What stands out at this site is a tryptophan on a helix, with a greasy patch beside it and several acidic residues on nearby loops. A good binder has to satisfy both kinds of surface. The target is a DUF1877 domain-containing protein from Bacteroidota, and the binder is a nanobody. All the structures and binding effects discussed here were computed; none was measured at the bench.

Target sequence: MGMVGNYLRVSKSDLEEYLADSSKLEDRVYNEETDSDDNLVYIDKSWEGIFFLLTGTGIGNSVKATAPLRWILIAPQEIDPDQDLGYGPACYTSIEQTKEIHNALNKITLDELKNRYNSEAMMELSVYPEIWNDLDALEYLLDNYIVLKEFYEKAALENQAVIIFLN

Starting nanobody: EVKLVESGGGLVQPGGSLRLSCAASGSLRSLLFVGWYRQTPGKQRDLVADIWGNGRTNYGDSVKGRFTISRDNTKNTVYLQMNSLKPEDTAVYYCYGITLVGKIYWGQGTQVTVSS

The two are predicted to dock like this:
């Protein structure tokens, strides 16, 4: 099946709670009320495509991606390296790192991202989920990018950290 | 912490087959993908194949159609089946994996030699 990108914005106190007991993060993101949790957003399978537009590369060459934009997917800290939330442990960005991401996103126009789209390069790099020859792929990617950009704006304004996981 | 250990290398004649194993000491599921690189002396490591948590696979052009990567989560192991081996496949084969935080784990490598 597919791998879905999940982004959760949390207060500092909630982050500290999850670092102390990761089972509480699992309870938070796997319960019957997640659909009503305004702090949790999904970007479907768009996560590597967005990473490519922002950094110019895929996960396999992520050492070439620079912070803060690298942190949109490859964040520098784990919640619990032994926890599996679907496709591995969650990673997170601190409140300050989240603000750095937000500020970097504000410097990039939507037109600039459109110009970075390169279906041939993305297919050659096997950027997940390899739909980049489809007519609607760019629109799909940009629609999810807008959701994510607005998410980071809210997180930055509310002094929140961001937890990222794939399921 | 994940530790990757390769096995299955050796000497084989051209046209032969070998099966490499990469056993993980931690949970294989903590890695976004696991794969194989190979290196000949004095050269950079080249991608051979990788396999993702959802079963998606990628292959280097020089091995496509001849090599097959697979994973067994119950045995915490990734396999590389190498068929129709050529002298050009001679290299040290390294297992590697990467996490969502960008942490990369490398095995110690296993020698594959294809020679008559």
């Amino acid at each position: 099946m597919g791998m879905v990108g999940n982004y959760l914005r949390v207060s500092k106190s909630d982050l500290e709670e999850y670092l102390a007991d990761s089972s509480k993060l699992e309870d938070r993101v796997y319960n019957e009320e997640t659909d009503s949790d305004d702090n949790l957003v999904y970007i479907d399978k768009s996560w590597e495509g967005i990473f490519f537009l922002l950094t110019g590369t895929g996960i396999g060459n992520s050492v070439k991606a620079t912070a803060p934009l690298r942190w949109i997917l490859i964040a520098p800290q784990e919640i619990d390296p032994d926890q599996d939330l679907g496709y591995g442990p969650a990673c997170y960005t601190s409140i300050e790192q989240t603000k750095e991401i937000h500020n970097a996103l504000n410097k990039i126009t939507l037109d600039e991202l459109k110009n970075r789209y390169n279906s041939e390069a993305m297919m050659e790099l096997s950027v997940y989920p390899e739909i980049w020859n489809d007519l609607d792929a760019l629109e799909y990617l940009l629609d999810n990018y807008i959701v994510l950009k607005e998410f980071y704006e809210k997180a930055a304004l509310e002094n929140q950290a961001v937890i990222i996981f794939l399921n | 912490e994940v530790k990757l250990v390769e096995s299955g290398g050796g000497l084989v004649q051209p046209g032969g087959s070998l099966r490499l194993s990469c056993a993980a000491s931690g949970s294989l599921r903590s890695l976004l993908f696991v794969g194989w690189y190979r290196q000949t002396p004095g050269k950079q490591r080249d991608l051979v194949a990788d396999i993702w948590g959802n079963g998606r696979t990628n292959y280097g052009d020089s091995v496509k159609g001849r090599f097959t990567i697979s994973r067994d989560n119950t045995k915490n192991t990734v396999y590389l089946q190498m068929n129709s081996l050529k002298p050009e496949d001679t290299a040290v084969y390294y297992c590697y994996g990467i996490t969502l935080v960008g942490k990369i784990y490398w095995g110690q490598g296993t020698q594959v030699t294809v020679s008559s």

Numbering runs sequentially along each chain, so it won't match the usual antibody schemes. The tryptophan is the target's W47, with M3 and I59 near it. In the starting model, the binder's W52 (CDR2) covered M3 and W47, and L32 (CDR1) sat against I59. L100 and V101 (CDR3) filled a hydrophobic area around L73, C91 and I164. Two binder arginines paired with acids: R29 with D84, and R56 with E130. Each mutant below was compared with the parent, meaning the best design up to that point.

**Mutant 1: N54D**

This mutation put an acid in CDR2, and predicted affinity rose. N54 had touched M3 and Y87 and hydrogen-bonded to the backbone of M1. D54 gave up that backbone bond but kept M3 and Y87, and gained contact with G2 and a hydrogen bond to Y128. A likely reason is that a charged carboxylate suits the tyrosine's polar hydroxyl. N54D became the parent.

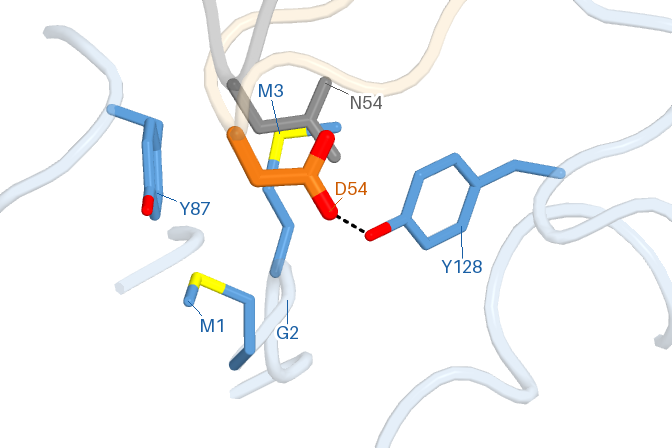
Close-up of N54D with target residues M1, G2, M3, Y87 and Y128; the old side chain is gray, the new one orange and the target blue. Only one of the repeated predictions is pictured each time, with dashes for its possible hydrogen bonds; the discussion ignores those that don't recur across predictions.

**Mutant 2: R29K**

Swapping one basic CDR1 residue for another left predicted affinity about level. R29 had paired with D84 and hydrogen-bonded to the backbone of G86; K29 kept only the salt bridge. The retained positive charge probably preserved most of what mattered here. The parent stayed N54D.

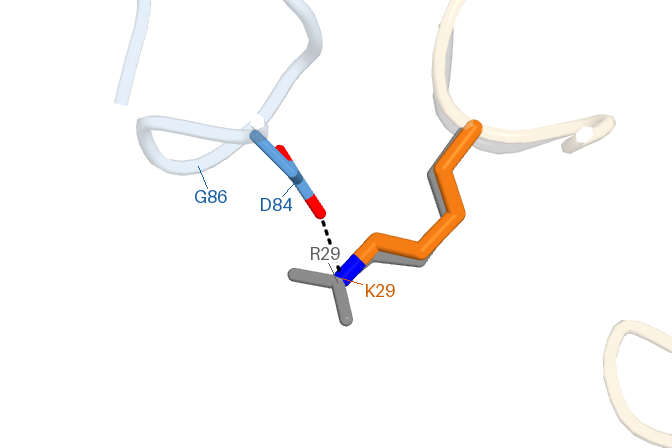
Close-up of R29K with target residues D84 and G86.

**Mutant 3: S30R**

Here a small CDR1 serine became a long, charged arginine, with no real change in predicted affinity. S30 had made only slight contact with G88 and P89. R30 reached the backbone of P81 and formed a salt bridge with D82. The contacts alone would have suggested a gain, so they don't explain the tie. The parent was unchanged.

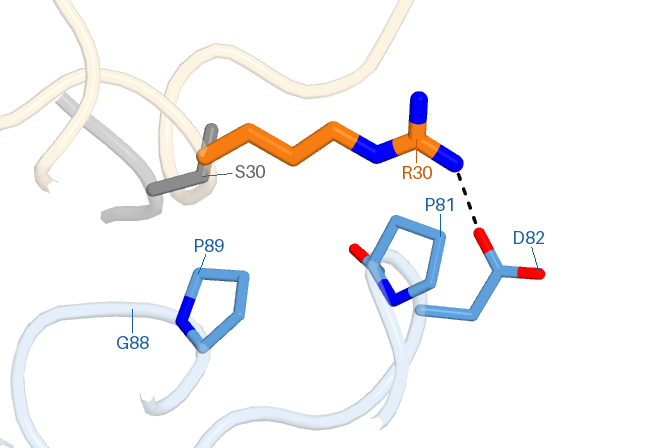
Close-up of S30R with target residues P81, D82, G88 and P89.

**Mutant 4: L32F + F33L + T99D + L100F**

These four mutations, two in CDR1 and two in CDR3, together were expected to reduce affinity. F32 spread over W47, I59, L73 and L166, but L33 held I59 only weakly. F100 left L73, C91 and I164 for Y87, G88 and P89, and D54 lost its packing on Y128. D99 also sat near E78, where two negative charges would be expected to repel. Nothing here separates the four effects, and the parent stood.

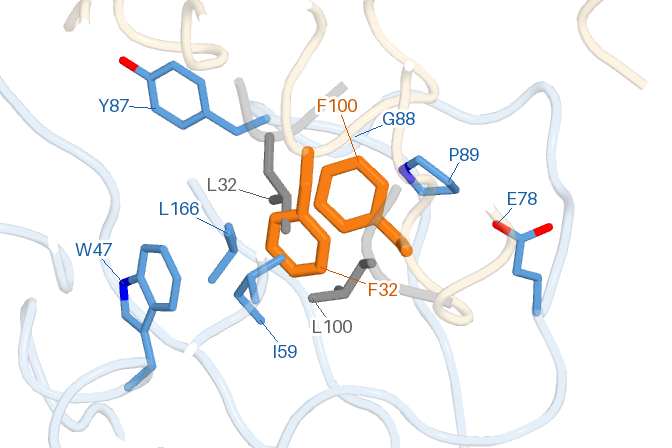
Close-up of L32F and L100F with target residues W47, I59, E78, Y87, G88, P89 and L166.

**Mutant 5: R29T + F33L + G53R + G102L**

With this set, predicted affinity fell sharply, and the model no longer placed the nanobody reliably on the target. In the parent, R29 paired with D84, F33 rested on I59, and the glycines G53 and G102 lay close to the target with little contact. R29T removed a charge, while G53R and G102L put bulk where there had been none. Any of these could have contributed, but the share of each is unknown. The parent was kept.

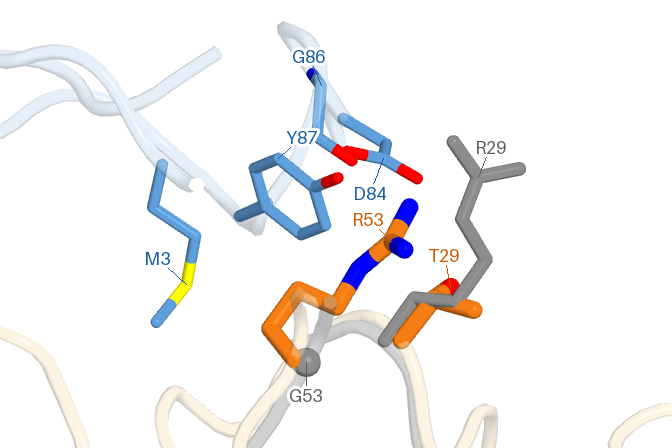
Close-up of R29T and G53R, laid onto the earlier design's pose, with target residues M3, D84, G86 and Y87.

**Mutant 6: G53A**

Adding a single methyl group in CDR2 lowered predicted affinity. G53 had only brushed M3 and Y87, whereas A53 packed against Y87, and nearby N58 hydrogen-bonded to S126. The contact list looks better, so it doesn't account for the loss. One possibility is that the loop needs glycine's small size or flexibility at this point. The parent remained N54D.

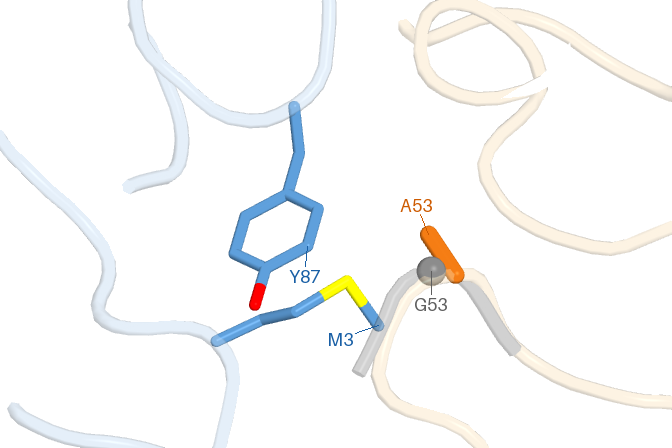
Close-up of G53A with target residues M3 and Y87.

**Mutant 7: W52L + N58H + V101F + G102V**

This combination cost a great deal of predicted affinity, and no dependable binding pose came out of the model. The parent's W52 had covered M3, W47, I59 and Y128, N58 had touched E130, and V101 had sat against E78 and C91. Larger side chains at 101 and 102 may have crowded CDR3, but the four mutations can't be told apart. The parent carried on.

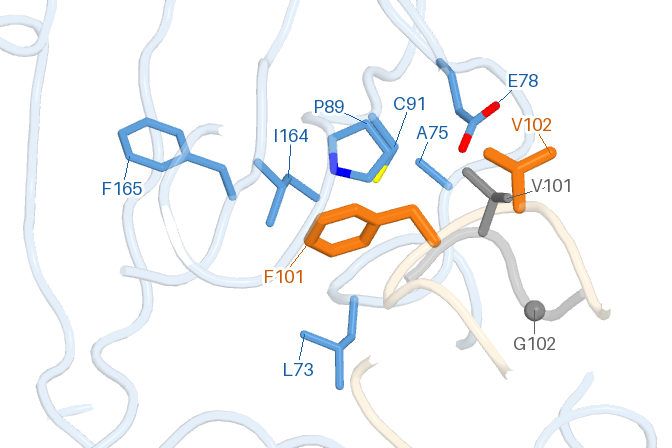
Close-up of V101F and G102V with target residues L73, A75, E78, P89, C91, I164 and F165.

**Mutant 8: F33L**

On its own, this CDR1 mutation was expected to enhance affinity. F33 had packed on I59, while L33 showed no steady contact of its own. Around it, L32 gained M3 and W52 gained E48, although R56 came close to the like-charged K45. Perhaps the smaller leucine let its neighbors settle closer to the target. F33L joined N54D in the parent.

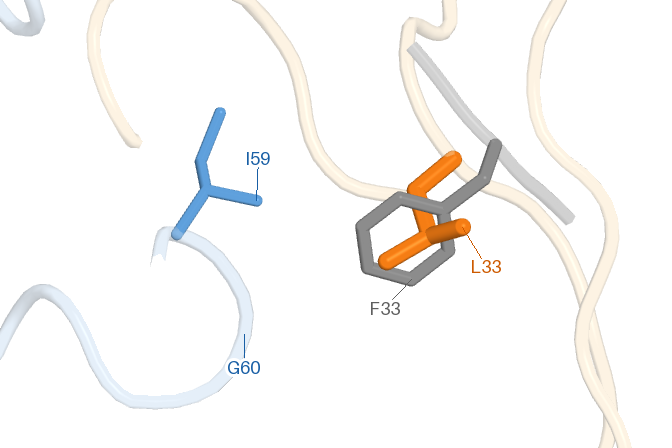
Close-up of F33L with target residues I59 and G60.

**Mutant 9: R29S + S30R + L31F + W52L**

Three CDR1 mutations and one in CDR2 came together, and predicted affinity climbed again. S29 replaced the salt bridge to D84 with a hydrogen bond. R30 paired with E78, hydrogen-bonded to the backbone of P81 and packed on that proline. F31, like L31, had no steady contact. L52 kept M3 and Y128 but dropped W47, E48 and I59, while L32 picked up W47 and V101 picked up P76. The new arginine–acid pair is a plausible contributor, but the credit can't be divided. All four mutations entered the parent.

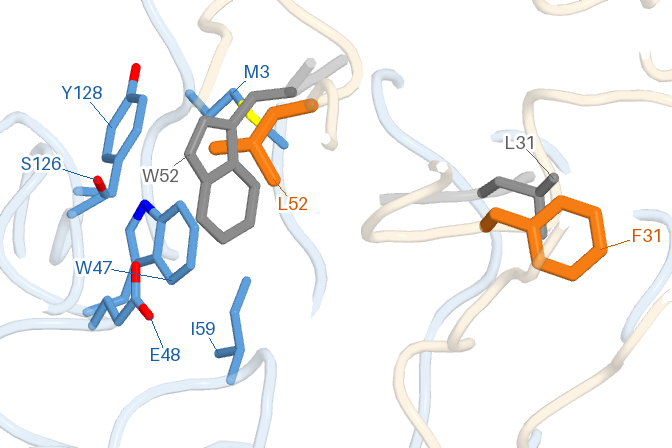
Close-up of L31F and W52L with target residues M3, W47, E48, I59, S126 and Y128.

**Mutant 10: L52I**

Predicted affinity barely moved when one branched aliphatic side chain in CDR2 replaced another. I52 packed on M3 and Y128 just as L52 had. R56 shifted its bonding, gaining a salt bridge with E48 and losing its bond to the backbone of P129. Similar size and greasiness probably explain the tie. The parent kept L52.

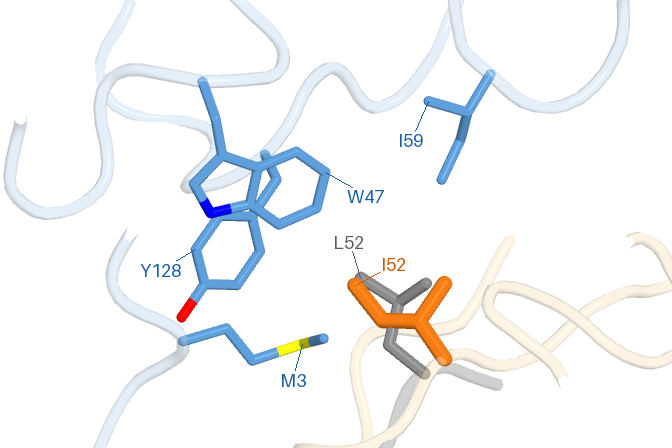
Close-up of L52I with target residues M3, W47, I59 and Y128.

**Mutant 11: L32F + L33V + D54Y + V101W**

Predicted affinity dropped steeply with these four, and the complex could not be modelled with any confidence. The parent's L32 and L33 rested on I59, D54 bonded to Y128, and V101 fitted among A75, P76, Q77, E78 and C91. Losing the charge at 54 and adding a bulky tryptophan at 101 are both reasonable suspects, but neither was isolated. The parent was retained.

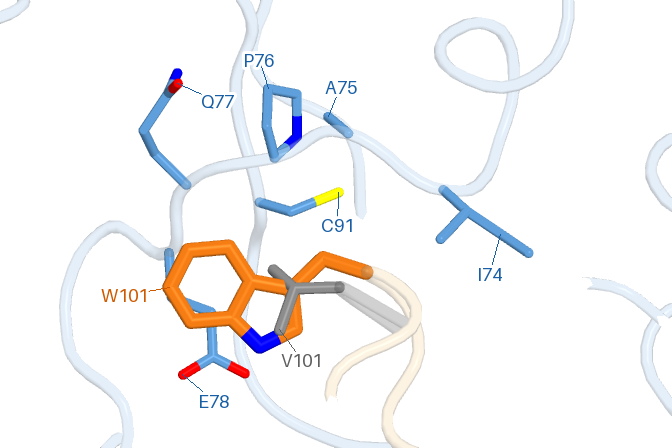
Close-up of V101W with target residues I74, A75, P76, Q77, E78 and C91.

**Mutant 12: I98Y**

This CDR3 mutation was expected to reduce affinity. I98 had packed on G60. Y98 instead hydrogen-bonded to S62 and packed on I74, while L32 lost its contact with W47. The larger, more polar ring probably fitted less well beside the glycine, and its new bond did not make up for that. The parent held.

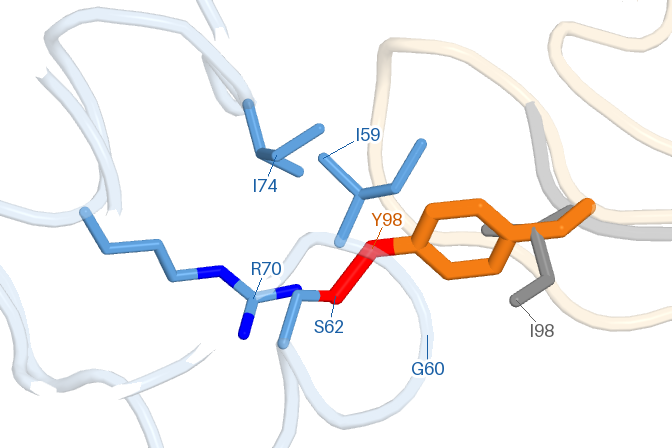
Close-up of I98Y with target residues I59, G60, S62, R70 and I74.

**Mutant 13: S29R**

Putting arginine back at 29 made next to no difference to predicted affinity. The hydrogen bond from S29 to D84 gave way to a salt bridge with D84 and a hydrogen bond to the backbone of G86. It seems either polar or basic side chains can serve D84 here. The parent kept S29.

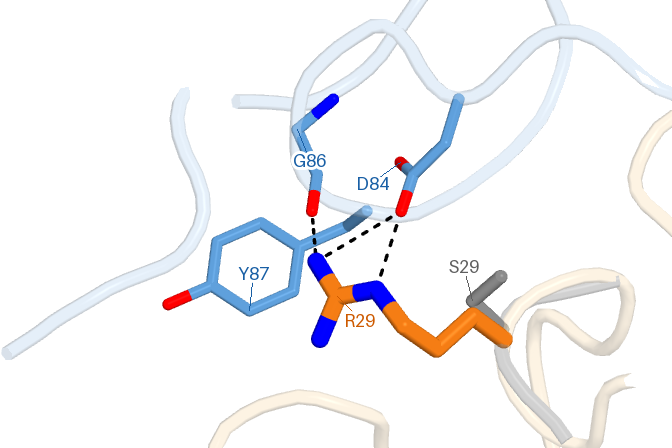
Close-up of S29R with target residues D84, G86 and Y87.

**Mutant 14: G53L**

Predicted affinity fell a long way with leucine at this CDR2 glycine. L53 did pack on Y87, which G53 had only grazed, but L32 lost W47. As with G53A, added contact came with a worse result, which fits a position with little room for a side chain. The parent did not change.

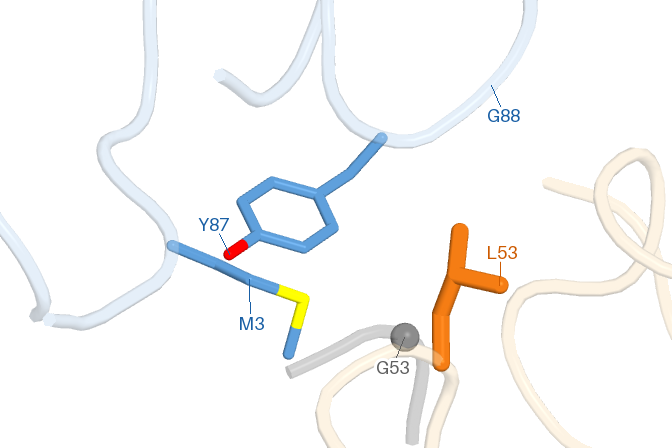
Close-up of G53L with target residues M3, Y87 and G88.

**Mutant 15: R56Y**

Trading this CDR2 arginine for tyrosine left predicted affinity essentially where it was. R56 had packed on Y128, P129 and E130, with a salt bridge to E130 and a hydrogen bond to the backbone of P129. Y56 touched the same three residues and hydrogen-bonded to E130. An aromatic ring with a hydroxyl apparently compensated for the lost charge. The parent kept R56.

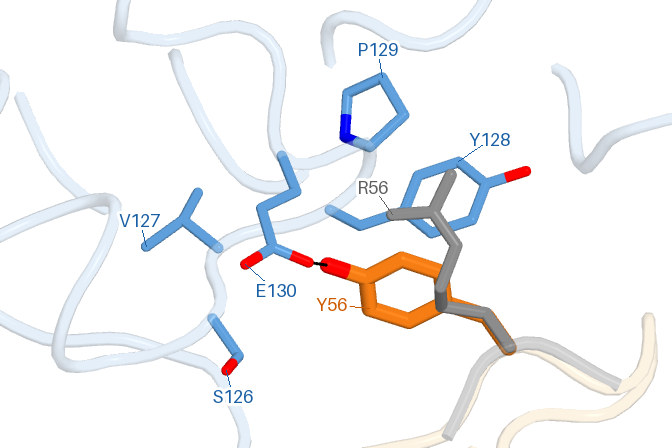
Close-up of R56Y with target residues S126, V127, Y128, P129 and E130.

**Mutant 16: L33V + G53K + I98L + G102S**

These four together sent predicted affinity sharply down. V33 still packed on I59, K53 packed on Y87, and S102 hydrogen-bonded to the backbone of I74 and A75. Against that, L98 held G60 only loosely, R30 lost its salt bridge with E78, and D54 lost both Y87 and its bond to Y128. Losing those polar links may explain much of the drop, though no single mutation can be blamed. The parent survived.

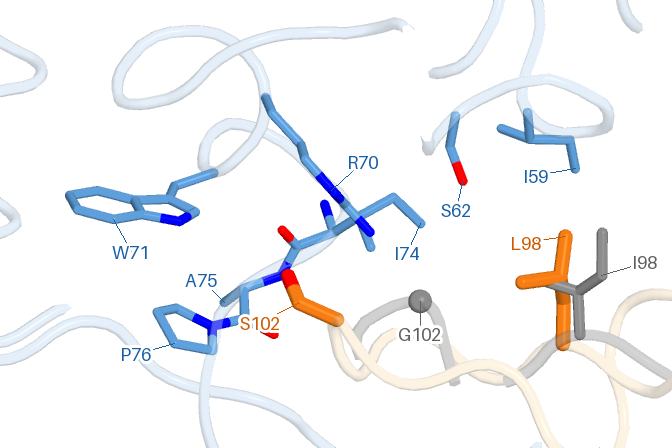
Close-up of I98L and G102S with target residues I59, S62, R70, W71, I74, A75 and P76.

**Mutant 17: L32Y + L52R + D54F + T57R**

Predicted affinity collapsed with this set, and the modelled pose was not trustworthy. In the parent, L32 covered W47 and I59, L52 packed on M3 and Y128, D54 bonded to Y128, and T57 sat near E130. Putting a charge at greasy position 52 while removing one at 54 probably mismatched the surface, but the mutations were not tested separately.

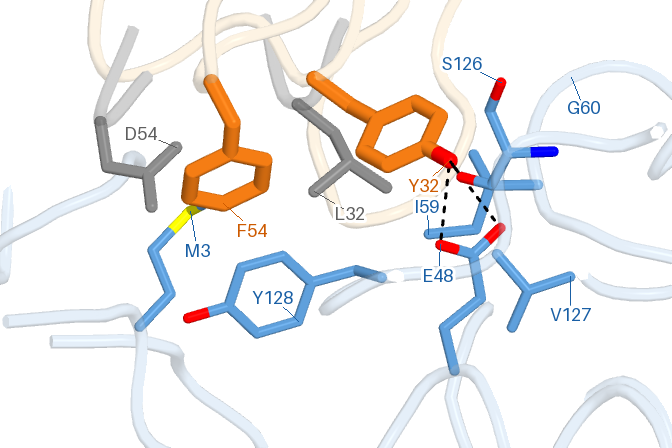
Close-up of L32Y and D54F with target residues M3, E48, I59, G60, S126, V127 and Y128.

**What this target wants from a binder**

The best design overall was the parent from mutant 9, carrying R29S, S30R, L31F, F33L, W52L and N54D. Its predicted affinity was far above that of the starting nanobody.

Final nanobody: EVKLVESGGGLVQPGGSLRLSCAASGSLSRFLLVGWYRQTPGKQRDLVADILGDGRTNYGDSVKGRFTISRDNTKNTVYLQMNSLKPEDTAVYYCYGITLVGKIYWGQGTQVTVSS

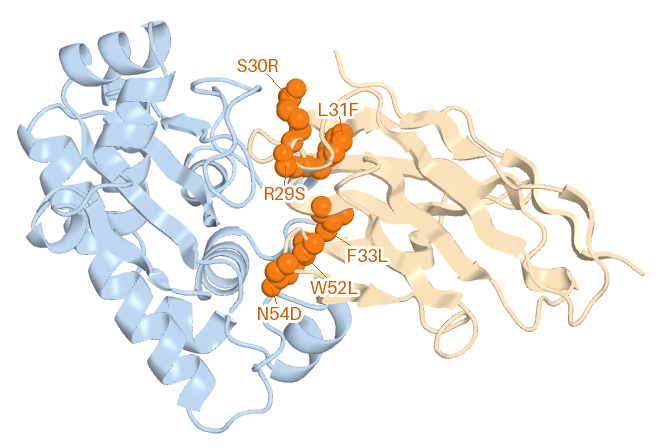
The whole final complex, with the target pale blue, the binder pale orange and the side chains that differ from the start shown as orange spheres.

The predictions favor a greasy center with polar contacts around it. For the center, they favor medium-sized aliphatic side chains: L32 over W47 and I59, L33 on I59, and leucine or isoleucine at 52 against M3 and Y128. L100 and V101 cover the patch around L73 and C91; larger aromatics there appeared only in losing combinations, so the warning against them is tentative. I98 beside G60 is better left alone, since tyrosine did worse there by itself.

Around the edge, D54 is the best-supported choice, bonding to Y128. Position 56 wants a partner for E130, and arginine or tyrosine will do. Position 29 accepts serine, lysine or arginine near D84. R30 can pair with E78, but it made no difference alone and helped only as part of a set.

The clearest thing to avoid is a side chain at G53: alanine and leucine each lowered predicted affinity alone, even while adding contact with Y87. G102 may be similar, but it was only ever changed alongside other positions.